Engineer: The target is Fas apoptotic inhibitory molecule 1.

Target sequence: MSDLVATWEIALSDGVHIVEFEHGTTTGKRIIRIDGKEIYRQDWMFKLVGKEHFQVGKAKCVITIEAVSGFSYEYTLDVNGKPLKKFIENQSKVMKAWVHVIGGNDMRIVLEKDTLDVWVNGSRVKTTGEFVDDGTETHFEIGSHSAYIKAVTTGKRRTGILHQLFVDGVEIPEAKE

Starting minibinder: QDPDEVLYILLRLHEILKPLARRLRAAGIRRERVFVRFQLSDGKWFDVEFDVDVDKRLKIVLQ

A model of the two together, with the target as the first chain:
């Protein structure tokens, strides 16, 4: 029933967002929904192709509609000026995410590597950084639970830094995102 | 731009500050707190605060 032509997922520090795009191939209708909420609607457009600009959190997004043939279209999403695939690759380099059930609730914890900011379920939390013998620890609270992210290196810059989340003394494996 | 630059700098700094704290203690400088502020090439700040008497715990503050 809907003219849903594309669904994209954007993982940001404040959450994993779902972008849905509807396109009427004869009417030029365009509808954008973010996390199920309609944020843009045009029921008719003379041009059947083109670009739509919008934001998801702090991310600047552009949907491009291009004709592949006379009756079919290709839909792509750019995030902060980059194709979605490239944006995802860059995000994996600049942030780490963990998903875990804590106190019976699904929790998403995000570390932004360049600032050491920590986000818990979409809210930035107060942190305290400390040096330890083999690296650093970023301490914070998740409700009544004590948590920290330990950053350790193998002593070689090229091998990167390992980030490990501990909640109440238990290591949480990194989420695949 | 290296997303791990802040951490690499902090780790190198720790290697320098730990023996400094030991030298201060050996020189009889005790019950003091030392503040060191660093500015990164991108203009961000971080402060390191340590108690001369506590060797293994140095506080980090980032902006």
């Amino acid at each position: 029933m809907s003219d849903l032509v594309a669904t994209w997922e954007i993982a940001l520090s404040d959450g994993v967002h779902i972008v849905e795009f509807e396109h009427g191939t004869t009417t030029g209708k365009r509808i954008i929904r973010i996390d199920g909420k309609e944020i843009y609607r045009q029921d008719w457009m003379f041009k059947l192709v083109g670009k739509e600009h919008f934001q998801v959190g702090k991310a600047k997004c552009v949907i491009t509609i291009e004709a592949v043939s006379g009756f079919s279209y290709e839909y792509t999403l750019d995030v902060n000026g980059k194709p979605l695939k490239k944006f995802i690759e860059n995000q994996s380099k600049v942030m780490k995410a963990w998903v875990h059930v804590i106190g019976g609730n699904d929790m998403r914890i995000v570390l932004e590597k360049d600032t050491l900011d920590v986000w818990v379920n979409g809210s930035r939390v107060k942190t305290t950084g400390e040096f330890v013998d083999d690296g650093t620890e970023t301490h914070f609270e998740i409700g009544s639970h004590s948590a920290y992210i330990k950053a350790v290196t193998t002593g070689k810059r090229r091998t990167g830094i390992l980030h490990q989340l501990f909640v109440d003394g238990v290591e949480i494996p990194e989420a695949k995102e | 731009q290296d997303p791990d630059e802040v951490l690499y700098i902090l780790l190198r700094l720790h290697e320098i500050l730990k023996p400094l704290a030991r030298r201060l203690r050996a020189a009889g400088i005790r019950r003091e707190r030392v503040f060191v502020r660093f500015q990164l090439s991108d203009g961000k700040w971080f402060d390191v605060e340590f108690d001369v008497d506590v060797d293994k715990r140095l506080k980090i503050v980032l902006q």

All structures and binding outcomes here are computed predictions, not measurements.

The first variant changes binder Leu10 to Glu. What happens when this helix residue, which rests against target Phe131, becomes charged?

Analyst: The mutation is predicted to be very harmful. No reliable binding pose emerges, probably because a carboxylate is costly to bury beside an aromatic ring.

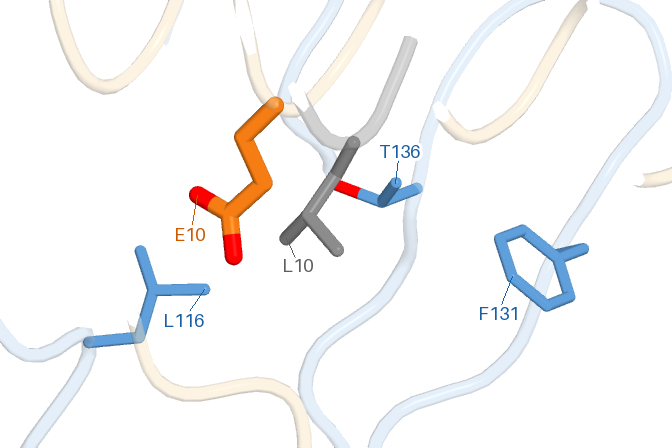
Leu10 to Glu near target Leu116, Phe131 and Thr136, with the old side chain gray, the new one orange and target residues blue. Here and below, any dashes link polar atoms that lie close in one sampled model; a bond that most other predictions lack is treated as absent in the text.

Engineer: What about Arg12 to Glu with Leu62 to Thr? Arg12, on the first helix, has no lasting target contact, while Leu62, on the third strand, touches target Leu116.

Analyst: Together they are predicted to stabilize the complex, and this variant becomes the current lead. Glu12 grazes target Arg158, and Thr62 meets target Thr115. Better charge matching may contribute, but this variant cannot separate the two mutations.

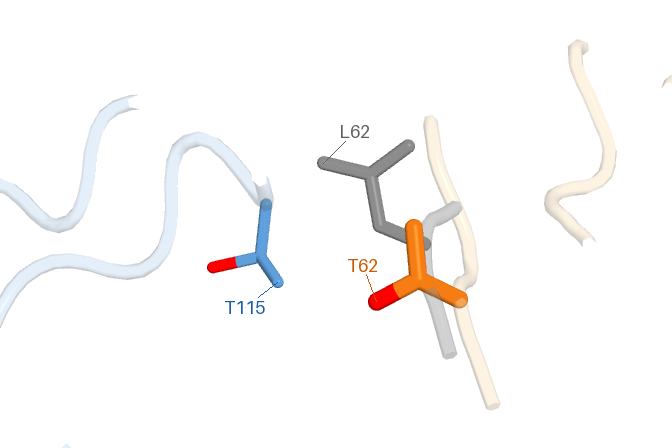
Leu62 to Thr near target Thr115, with the old binder overlaid on the new pose.

Engineer: And Leu10 to Met, beside target Phe131?

Analyst: That is predicted to be harmful. Methionine still reaches the ring, so leucine's branched, less flexible shape may matter as well as its hydrophobicity.

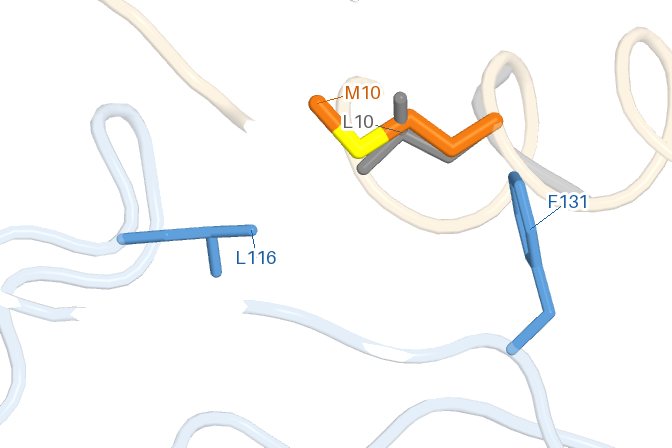
Leu10 to Met near target Leu116 and Phe131.

Engineer: Loop residue Leu58 lies along target Gly129, Glu130 and Phe131, with a backbone hydrogen bond to Gly129. How does Leu58 to Ser fare?

Analyst: It is predicted to be harmless but no improvement, so leucine stays. Serine only brushes Glu130 and Phe131. Shifts elsewhere may compensate, including binder Ile60 taking over the Gly129 bond.

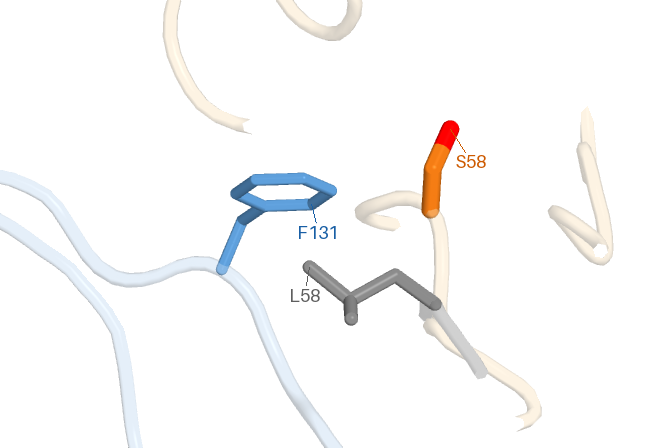
Leu58 to Ser near target Phe131, with the old binder overlaid on the new pose.

Engineer: Phe46, on the second strand, makes no consistent target contact. What does Phe46 to Arg do?

Analyst: It is predicted to be helpful and joins the current lead. Arginine donates a hydrogen bond to the backbone of target Asp114, which phenylalanine's side chain cannot do. Backbone pairing also shifts, joining binder Leu58 to target Phe131 and binder Ile60 to target Gly129. Either change could contribute.

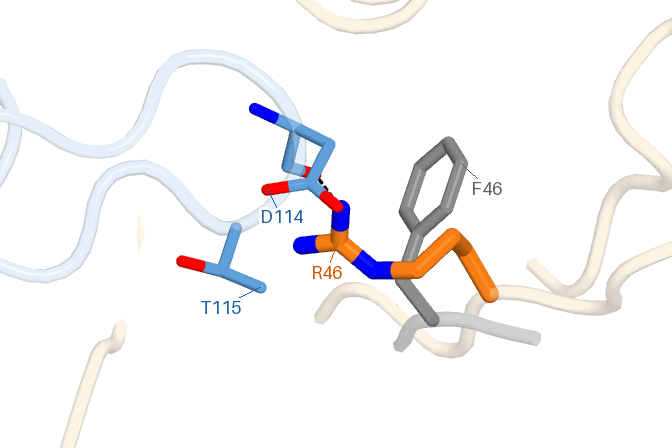
Phe46 to Arg near target Asp114 and Thr115.

Engineer: How about Leu7 to Ser? This helix leucine nestles among target Leu116, Thr136, Ala151 and Ile161.

Analyst: Serine is predicted to destabilize the complex. It keeps only the Ile161 contact, probably leaving a largely hydrophobic pocket underfilled.

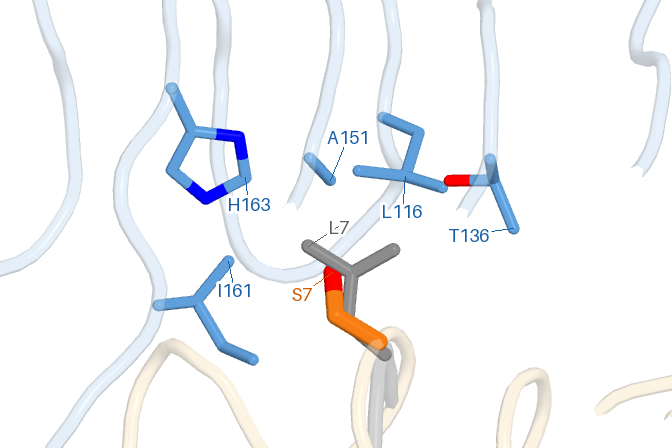
Leu7 to Ser among target Leu116, Thr136, Ala151, Ile161 and His163.

Engineer: And Arg46 to Lys, where arginine bonds to the backbone of target Asp114?

Analyst: The swap is predicted to be neutral, and the current lead keeps arginine. Lysine loses that bond and just skims target Thr115, suggesting that the bond alone does not explain arginine's advantage over phenylalanine.

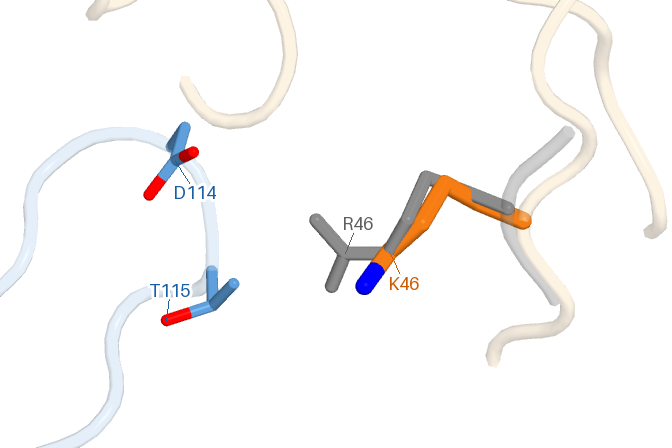
Arg46 to Lys near target Asp114 and Thr115.

Engineer: Ile60, on the third strand, pairs with target Gly129 and leans on target Phe131. What about Ile60 to Asn?

Analyst: This is predicted to destabilize the complex severely. The backbone bond survives, but the Phe131 contact disappears. Strand pairing apparently needs support from a side chain covering that ring.

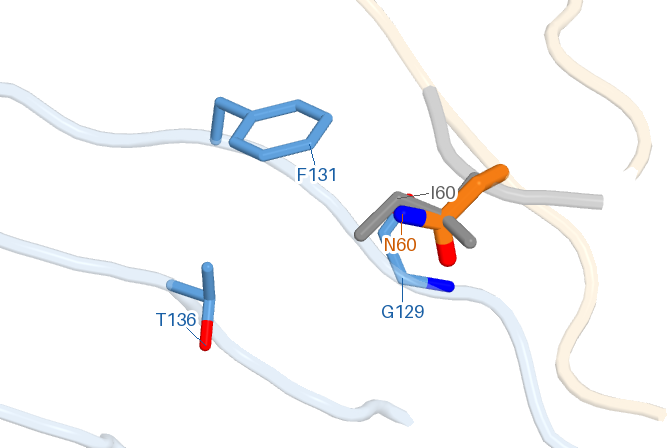
Ile60 to Asn near target Gly129, Phe131 and Thr136.

Engineer: In the binder's opening loop, Asp4 forms a salt bridge with target Lys113, hydrogen bonds to His163 and touches Ile161. What follows from Asp4 to Gln?

Analyst: Glutamine is predicted to be very harmful. It touches Ile161 and bonds to its backbone, but loses both other partners. The salt bridge between binder Glu12 and target Arg158 also goes. A short, acidic side chain seems to suit this site.

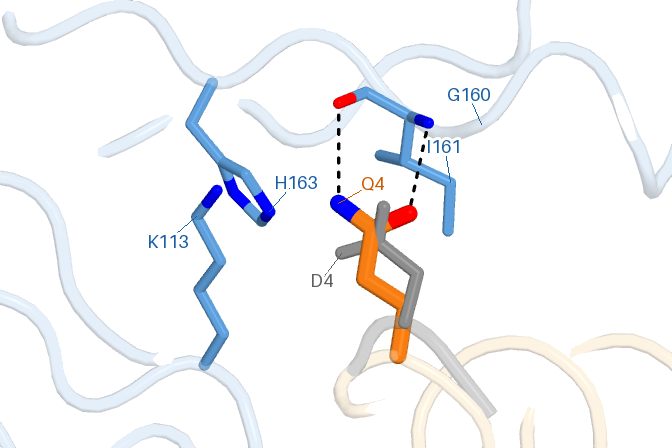
Asp4 to Gln near target Lys113, Gly160, Ile161 and His163.

Engineer: What about Glu12 to Leu, at that salt bridge with target Arg158?

Analyst: It is predicted to be harmful. Leucine finds no stable partner on the target, which suggests that the charge pair is useful.

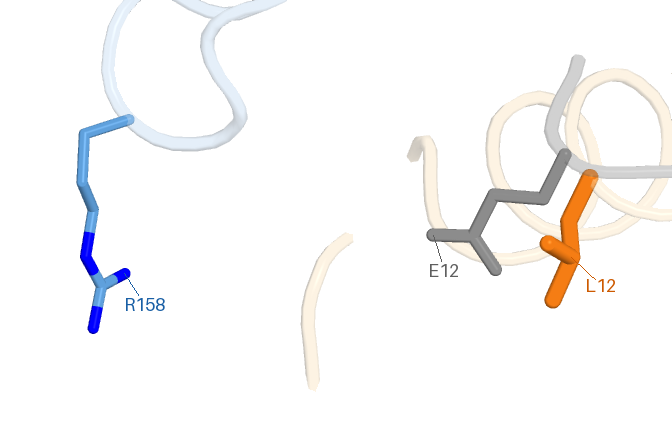
Glu12 to Leu near target Arg158.

Engineer: Its helix neighbor Leu11 contacts target Phe131 and Gly135. How does Leu11 to Thr compare?

Analyst: Threonine is predicted to destabilize the complex. It touches target Thr153 instead, and binder Glu12 loses its salt bridge. The shorter, more polar residue probably covers the Phe131 patch less well.

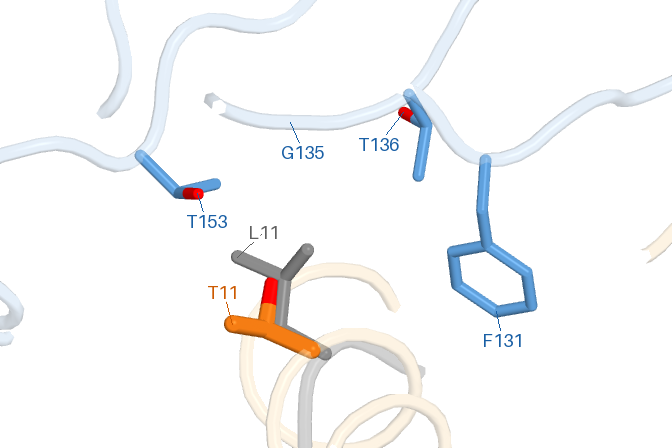
Leu11 to Thr near target Phe131, Gly135, Thr136 and Thr153.

Engineer: And Asp4 to Tyr, replacing the partner of target Lys113, Ile161 and His163?

Analyst: That is predicted to be strongly destabilizing. Tyrosine lies against target Arg158 and Ile161 but, like glutamine, gives up Lys113 and His163. Extra bulk appears to be a poor substitute for those polar interactions.

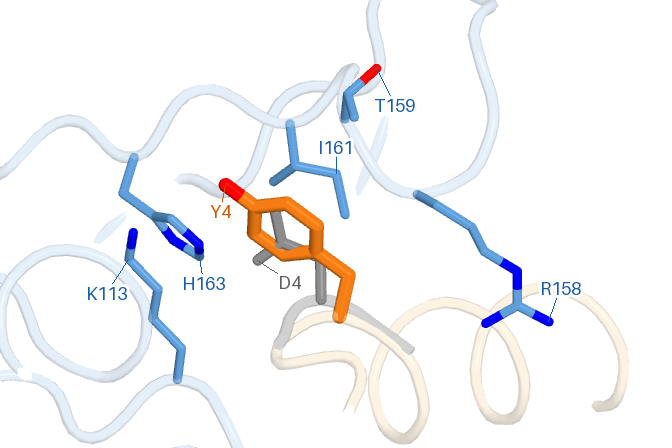
Asp4 to Tyr near target Lys113, Arg158, Ile161 and His163.

Engineer: Helix residue Ile9 lightly touches target Arg158. What does Ile9 to Glu do?

Analyst: It is predicted to be harmful. Glutamate forms a salt bridge with Arg158, so the contacts do not explain the result.

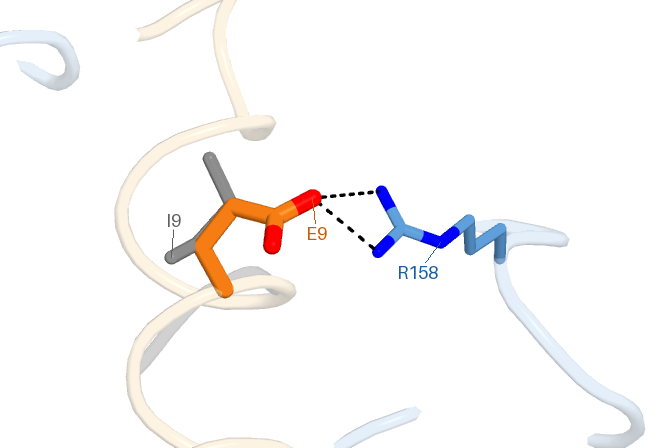
Ile9 to Glu near target Arg158.

Engineer: What about Leu58 to Ile? The leucine now touches target Phe131 and pairs with its backbone.

Analyst: Isoleucine is predicted to be helpful and enters the current lead. Both contacts persist, and binder Asp4 gains a bond to the backbone of target Ile161. Beta branching may favor the extended shape needed for backbone pairing.

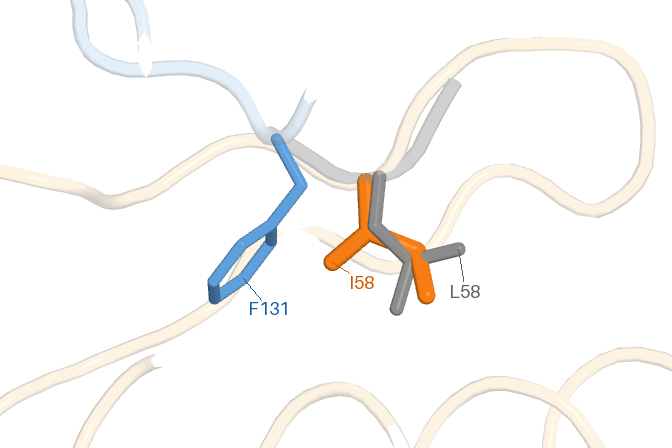
Leu58 to Ile near target Phe131.

Engineer: And Ile60 to Tyr, where isoleucine meets target Gly129 and Phe131?

Analyst: This variant is predicted to stabilize the complex and becomes the current lead. Tyrosine retains those contacts, including the backbone bond, and adds target Glu130. Its broad ring plausibly covers more of the surface, though contacts also shift elsewhere.

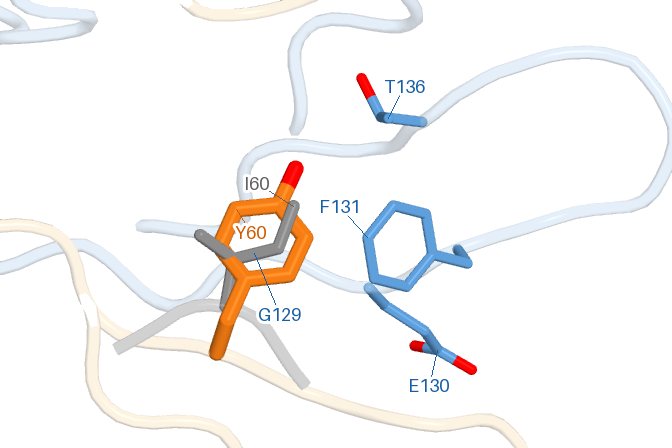
Ile60 to Tyr near target Gly129, Glu130, Phe131 and Thr136.

Engineer: With tyrosine spanning target Gly129, Glu130 and Phe131, how does Tyr60 to Leu fare?

Analyst: Leucine is predicted to be very harmful. Like asparagine, it holds only Gly129. Hydrophobicity alone seems insufficient without a shape that reaches Phe131.

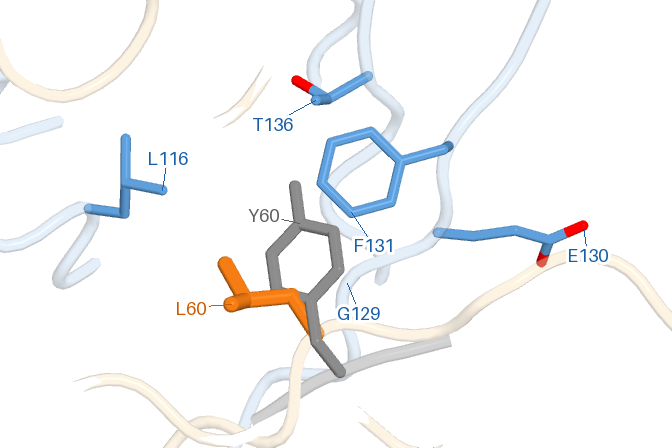
Tyr60 to Leu near target Leu116, Gly129, Glu130, Phe131 and Thr136.

Engineer: Which variant ranks best overall?

Analyst: The one combining Arg12 to Glu, Phe46 to Arg, Leu58 to Ile, Ile60 to Tyr and Leu62 to Thr. It is predicted to form a far more stable complex than the starting design, with a confidently modelled interface.

Final sequence: QDPDEVLYILLELHEILKPLARRLRAAGIRRERVFVRFQLSDGKWRDVEFDVDVDKRIKYVTQ

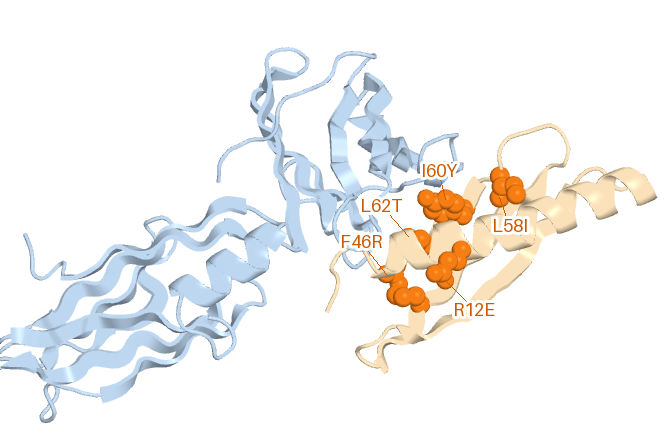
The final complex, with the target pale blue, the binder pale orange and side chains that differ from the start as orange spheres.

Engineer: What does this target want from a binder?

Analyst: The predictions favor nonpolar cover around target Phe131, from binder Leu10, Leu11, Ile58 and Tyr60, with Leu7 filling the neighboring pocket. Binder positions 58 and 60 also pair with the target's backbone, although 58 tolerates serine. Around this core, they favor Asp4 near target His163 and Lys113, arginine or lysine at binder position 46, and Glu12 near target Arg158, though the salt bridges of Asp4 and Glu12 are absent from the final model.

They argue against polar replacements at binder positions 7, 10 and 11, methionine at 10, glutamate at 9, larger neutral residues at 4, and side chains at 60 that lose touch with target Phe131.